Scientist: How does a small protein grip an exposed strand edge, whose backbone needs hydrogen bonds, beside a helix that mixes greasy and acidic side chains?

Colleague: That is the problem posed by this STAS/SEC14 domain-containing protein from Lysobacter dokdonensis. Every structure and binding outcome here is computed, not measured.

Scientist: The target sequence is MVRVTYFGEVGFGERTEAIQSAASLMAQAGCHQLLVDFSNARVFEEGQTARADYLARMIVAPWPDHTRIAPLNAPQSALFPGQIGGAVRGIEVRGFFVEREAIDWLVGIAPTRDQSAPSALG

The starting minibinder is MRRVPYNFVLEVDRPLEAADGRPYYRLDYAFYSSEDGRRRRGRRAFPTRAALLAELRRLRREFLAR

Co-folded model of the target and the binder:
Amino acid sequence: MVRVTYFGEVGFGERTEAIQSAASLMAQAGCHQLLVDFSNARVFEEGQTARADYLARMIVAPWPDHTRIAPLNAPQSALFPGQIGGAVRGIEVRGFFVEREAIDWLVGIAPTRDQSAPSALG
Amino acid sequence: MRRVPYNFVLEVDRPLEAADGRPYYRLDYAFYSSEDGRRRRGRRAFPTRAALLAELRRLRREFLAR
Repeated sequence: MVRVTYFGEVGFGERTEAIQSAASLMAQAGCHQLLVDFSNARVFEEGQTARADYLARMIVAPWPDHTRIAPLNAPQSALFPGQIGGAVRGIEVRGFFVEREAIDWLVGIAPTRDQSAPSALG
Repeated sequence: MRRVPYNFVLEVDRPLEAADGRPYYRLDYAFYSSEDGRRRRGRRAFPTRAALLAELRRLRREFLAR
């Protein structure tokens, strides 16, 4: 598993550099799981040009086949571009708010105890 | 108020192989200096997983303390 941890203010430029480095490291290490930790980050908004550049770099990055990416505690503005780029590239991107659940999904462990659904909202 | 020294830290939980066949552990990072606005980056190599984990604990403690 490769882990990217963001700190402080983060925009698409920082994320573009991080994902390219992460994909390269994953390819070199033969690793197919990426955890992207936003827990201590403040994601700031940028224009559509920066967003488009991030999407293009996400799509062409040297992700190994069957890569799983789990953004942890990502705001919607950070999560959606990653999910779009992943869908175009054919890799799975799934957001989480609990690190253990993200890691379990990344390594293919299914939580069997979380199937007791509360019946109602309310 | 503390300056945050890193925007991201990148790590892997398995060793890489050097050209001579020796295992090493890689840590990549990038940060802004808020004084000059310049982006800086680095890469460190550690001979053991214990050395990598010690550096990761130090970095995470520093970032959480702000």

How do they meet?

Colleague: The binder's first strand pairs with the target's edge at R3, T5 and F7, while binder F8 and L10 face the target helix. Each candidate is compared with the baseline, the best design so far.

Scientist: What does F8L do in that first strand?

Colleague: Predicted binding is essentially unchanged, so the baseline stays. Leucine keeps the ring's contacts with target Y6 and A18 and trades E17 for V4, apparently an adequate nonpolar substitute.

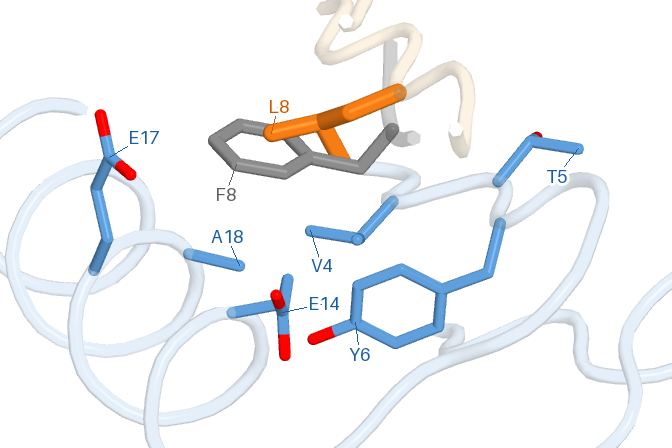
F8L near target V4, Y6, E17 and A18, with the old side chain gray, the new one orange and target residues blue. Throughout, dashed lines are the polar contacts of just the one model drawn; some don't hold up in repeat predictions, and the text doesn't count them.

Scientist: And Y24M+R26G, in the third strand?

Colleague: It ranks lower. Both original residues hydrogen-bond to target Q28, and R26 also rests against target L25. The candidate has no reliable docked arrangement, so neither replacement can be singled out.

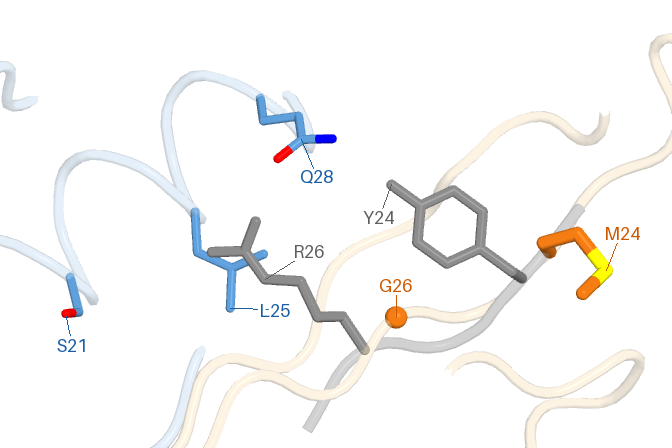
Y24M+R26G laid onto the earlier pose, beside target S21, L25 and Q28.

Scientist: What about D13V, in the loop after the first strand?

Colleague: The calculation disfavors it. Aspartate lies against target M1 and hydrogen-bonds to its backbone. Valine's side chain cannot make such bonds, which may loosen this end, though the modelled complex is too uncertain to tell.

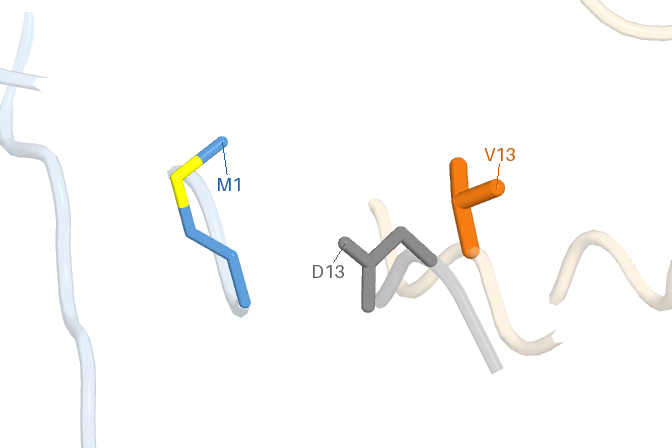
D13V beside target M1.

Scientist: How does R66K fare at the binder's tail?

Colleague: It ranks about level and is not kept. Neither residue holds a lasting contact with the target, and the charge is conserved.

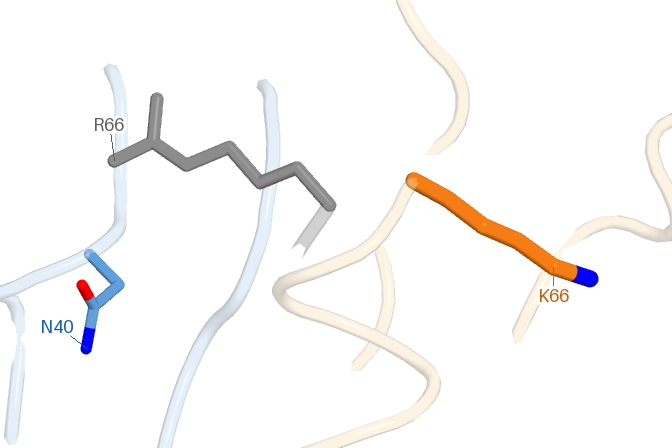
R66K with target N40.

Scientist: And A30K+R39H, in the third and fourth strands?

Colleague: Predicted binding hardly moves, and the baseline stands. Histidine gives up R39's salt bridges to target E14 and E17, but lysine forms one with E17, which alanine only grazed. Binder R3 and V4 also engage target E9, so gains may offset losses.

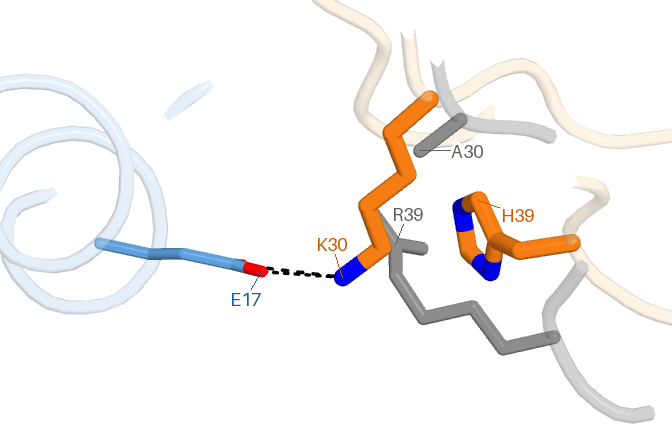
A30K+R39H near target E17, with the old binder laid onto the new pose.

Scientist: What happens with R26E+R39K?

Colleague: It is predicted to bind more weakly. The charge reverses beside target L25 and Q28, and the partner of target E14 and E17 shortens. With no trustworthy pose, the cause stays open.

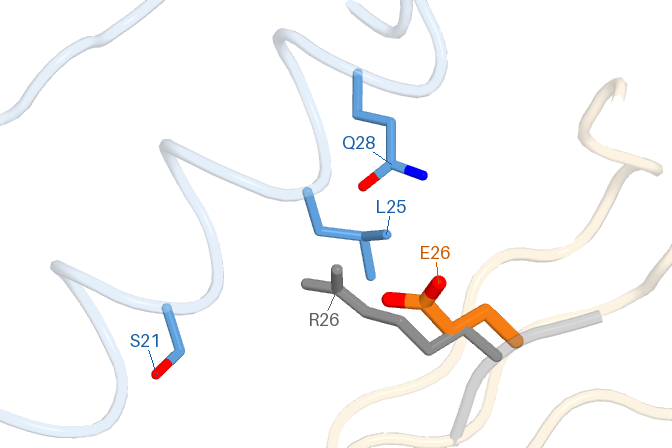
R26E near target S21, L25 and Q28.

Scientist: And V4R+P5K, where the first strand begins?

Colleague: This ranks higher and becomes the baseline. Neither old residue had a steady target contact, nor does the arginine, and lysine sits near the like-charged target R42. Binder N7 does gain a hydrogen bond to target E9's backbone. Removing proline might ease strand pairing, but the replacements are not separated.

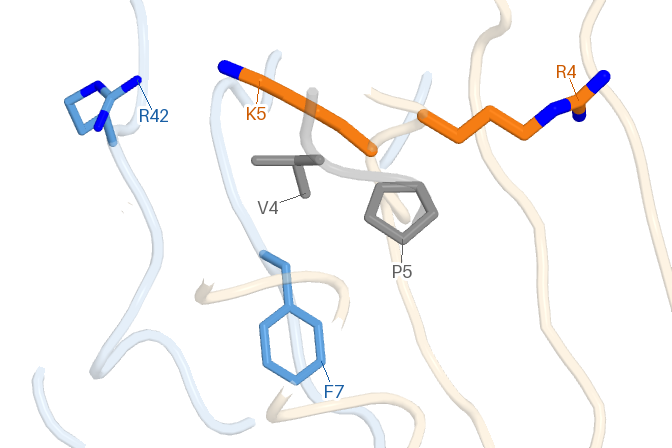
V4R+P5K with target F7 and R42.

Scientist: What comes of V9W+L10F, further along that strand?

Colleague: Predicted binding is sharply reduced. Tryptophan keeps the backbone bond to target T5 but leaves target F7, while phenylalanine loses target A22 and gains V4. Binder N7's new bond also disappears. The added bulk may unsettle the strand, through either replacement or both.

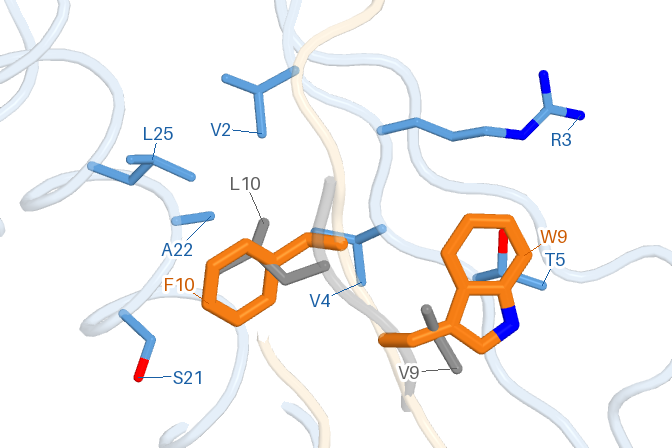
V9W+L10F among target V2, V4, T5, S21, A22 and L25.

Scientist: What does F8I give?

Colleague: A much lower rank. Isoleucine still touches target Y6 and A18 but not E17, and binder N7 and V9 lose contacts. Leucine also left E17 without penalty, on the earlier baseline, so I suspect that branching next to the backbone fits poorly here.

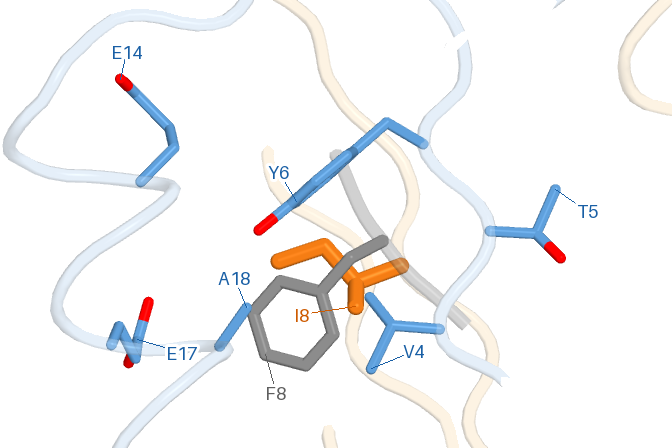
F8I among target V4, Y6, E17 and A18.

Scientist: And next door, N7L?

Colleague: The calculation strongly favors it, making it the new baseline. Leucine gives up asparagine's contacts with target E9 and E14, keeps the backbone bond to target F7 and now lies against that residue. Binder K5 pairs with E9's backbone, and binder Y6 reaches E14. Covering an aromatic ring with a greasy side chain plausibly steadies a longer strand pairing.

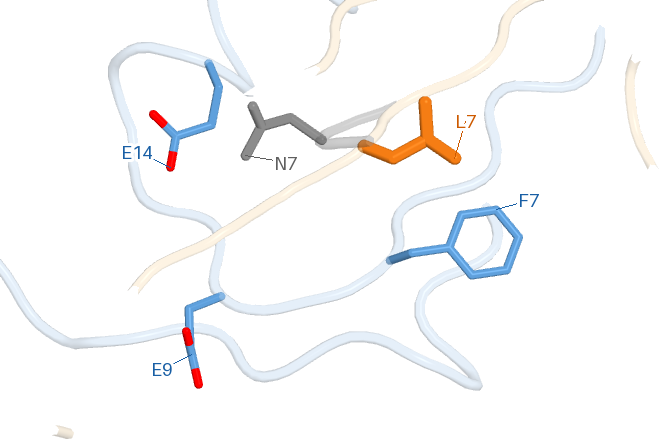
N7L with target F7, E9 and E14.

Scientist: How about Y6K in the binder?

Colleague: It is predicted to bind far more weakly. Tyrosine rests on target V10 and E14. Lysine forms a salt bridge with E14 but abandons V10, and binder R4, F8 and L10 each lose a contact. The ring's packing seems worth more than the charge pair.

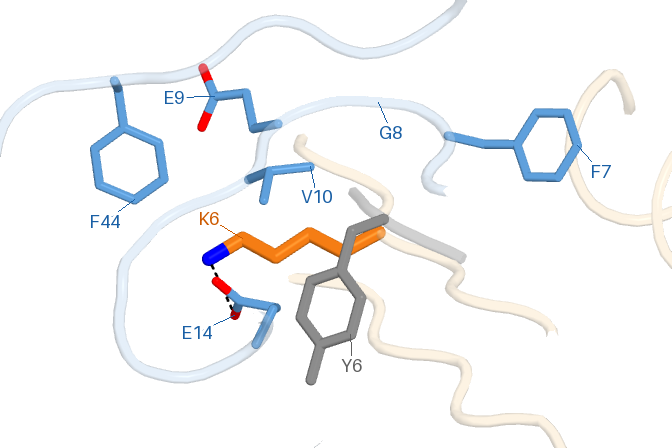
Y6K near target E9, V10, E14 and F44.

Scientist: And E11D+Y24W, in the first and third strands?

Colleague: That pair ranks much lower. Aspartate preserves the backbone bond to target R3, whereas tryptophan loses tyrosine's hydrogen bond to target Q28 and finds no stable substitute.

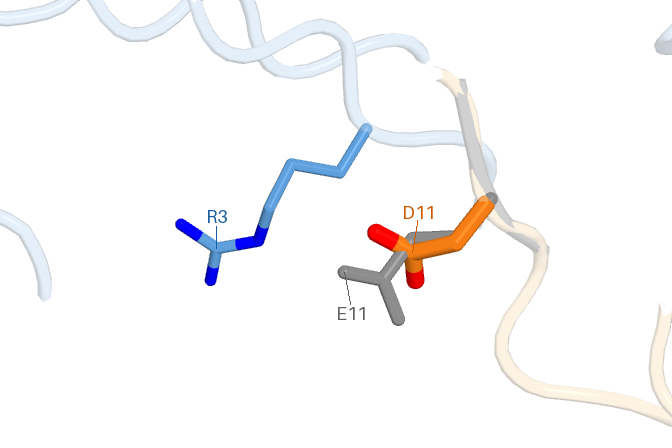
E11D beside target R3, in the candidate E11D+Y24W.

Scientist: What about E11D alone?

Colleague: Predicted binding is about unchanged, so it is not adopted. The bond to target R3 uses the backbone and survives the shortening. That points to Y24W as the costly half of the pair.

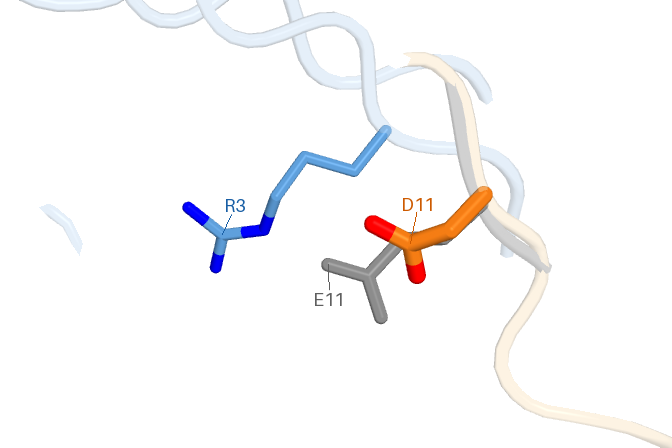
E11D alone beside target R3.

Scientist: And R26V?

Colleague: It ranks alongside the baseline, which stays. Valine still covers target L25 but cannot hydrogen-bond to Q28. Binder R43 takes up that bond and binder R41 reaches target S21, perhaps compensating.

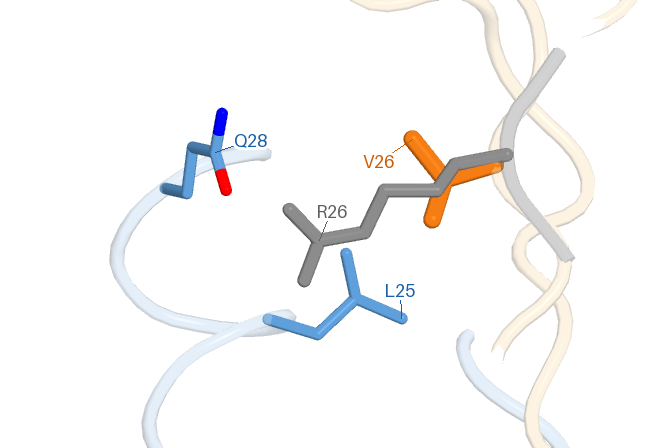
R26V with target L25 and Q28.

Scientist: What does binder Y6R do?

Colleague: The calculation strongly disfavors it. Like lysine, arginine pairs with target E14 and leaves V10, while binder F8, L10 and Y24 lose contacts. A flexible cation again appears to be a poor stand-in for the ring.

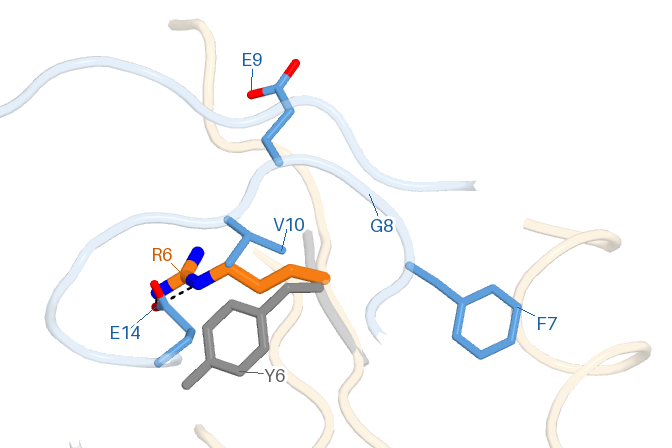
Y6R near target E9, V10 and E14.

Scientist: And L7F+F8Q?

Colleague: Predicted binding is reduced. The new phenylalanine keeps leucine's contacts with target F7, but glutamine touches only target Y6, losing E14, E17 and A18. That retreat from the helix is a likely cause, though neither replacement is isolated.

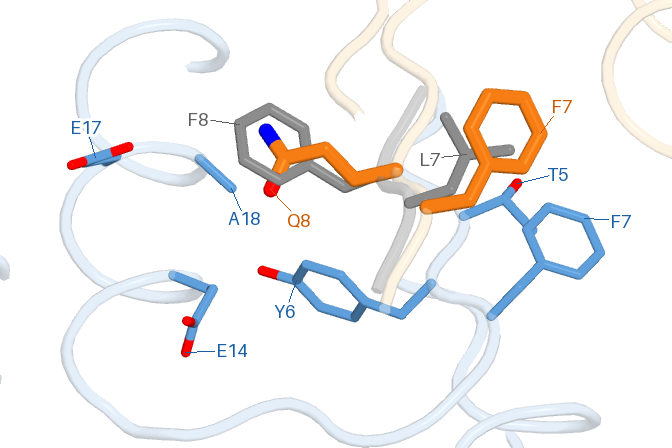
L7F+F8Q among target Y6, F7, E14, E17 and A18.

Scientist: How does F8W+L10R fare?

Colleague: It ranks far lower. Tryptophan keeps most of the old ring's contacts, except target E14. Arginine hydrogen-bonds to target S21 and reaches L25 but leaves V4. A charge in this largely nonpolar groove may be costly, as may the larger ring.

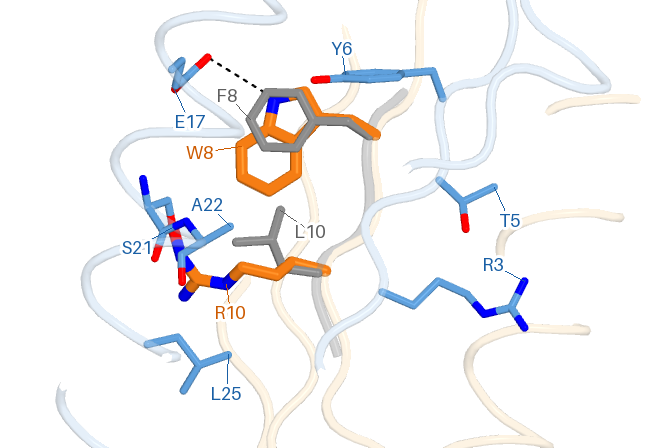
F8W+L10R among target Y6, E17, S21, A22 and L25.

Scientist: And E11R?

Colleague: The calculation has no real preference, so the baseline holds. The backbone bond to target R3 persists despite the neighboring positive charges, and binder D13 forms a salt bridge with R3 that may soften the repulsion.

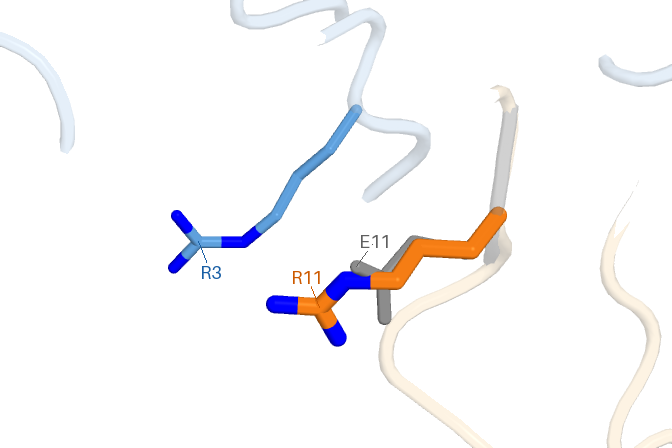
E11R beside target R3.

Scientist: What about L10I?

Colleague: It is predicted to bind more tightly and is carried forward. Isoleucine retains leucine's contacts with target V4, S21 and A22 and adds A18, suggesting a snugger fit between strand and helix. Binder V12, L16 and D28 also gain contacts with target L25, Q28 and S21, respectively.

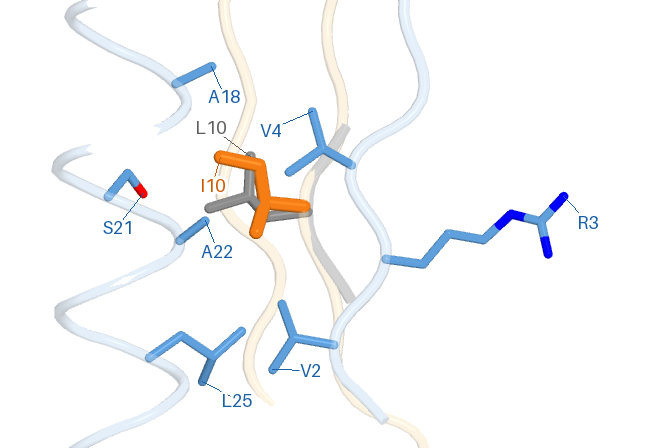
L10I among target V4, A18, S21, A22 and L25.

Scientist: Which design comes out best overall?

Colleague: The one carrying V4R+P5K+N7L+L10I, which ranks far above the start and has a confidently predicted interface.

Its sequence is MRRRKYLFVIEVDRPLEAADGRPYYRLDYAFYSSEDGRRRRGRRAFPTRAALLAELRRLRREFLAR

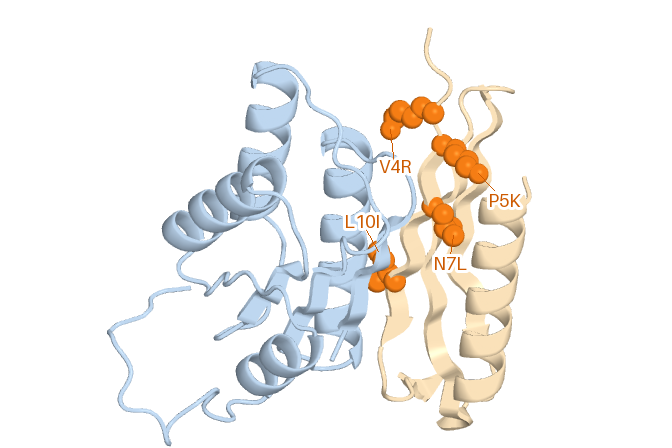
The final complex, with the target pale blue, the binder pale orange and side chains that differ from the start as orange spheres.

Scientist: So what does this target want from a binder?

Colleague: The predictions favor a strand whose backbone at binder positions 5, 7, 9, 11 and 13 pairs with target E9, F7, T5, R3 and M1. Along it, they favor tyrosine at 6 against target V10, leucine at 7 on target F7, phenylalanine at 8 against the helix, and isoleucine at 10 between strand and helix. Leucine at 8 is tolerated in the starting design.

Around that core, they favor keeping binder D13 by target M1 and binder Y24 by target Q28, while binder R39 and R41 supply positive charge near target E17. Position 11 accepts either charge, and 26 accepts valine.

The calculation disfavors lysine or arginine at 6, isoleucine at 8 and valine at 13. Tryptophan at 24, glutamine or tryptophan at 8, tryptophan at 9, and phenylalanine or arginine at 10 also look best avoided, though that evidence comes from paired replacements.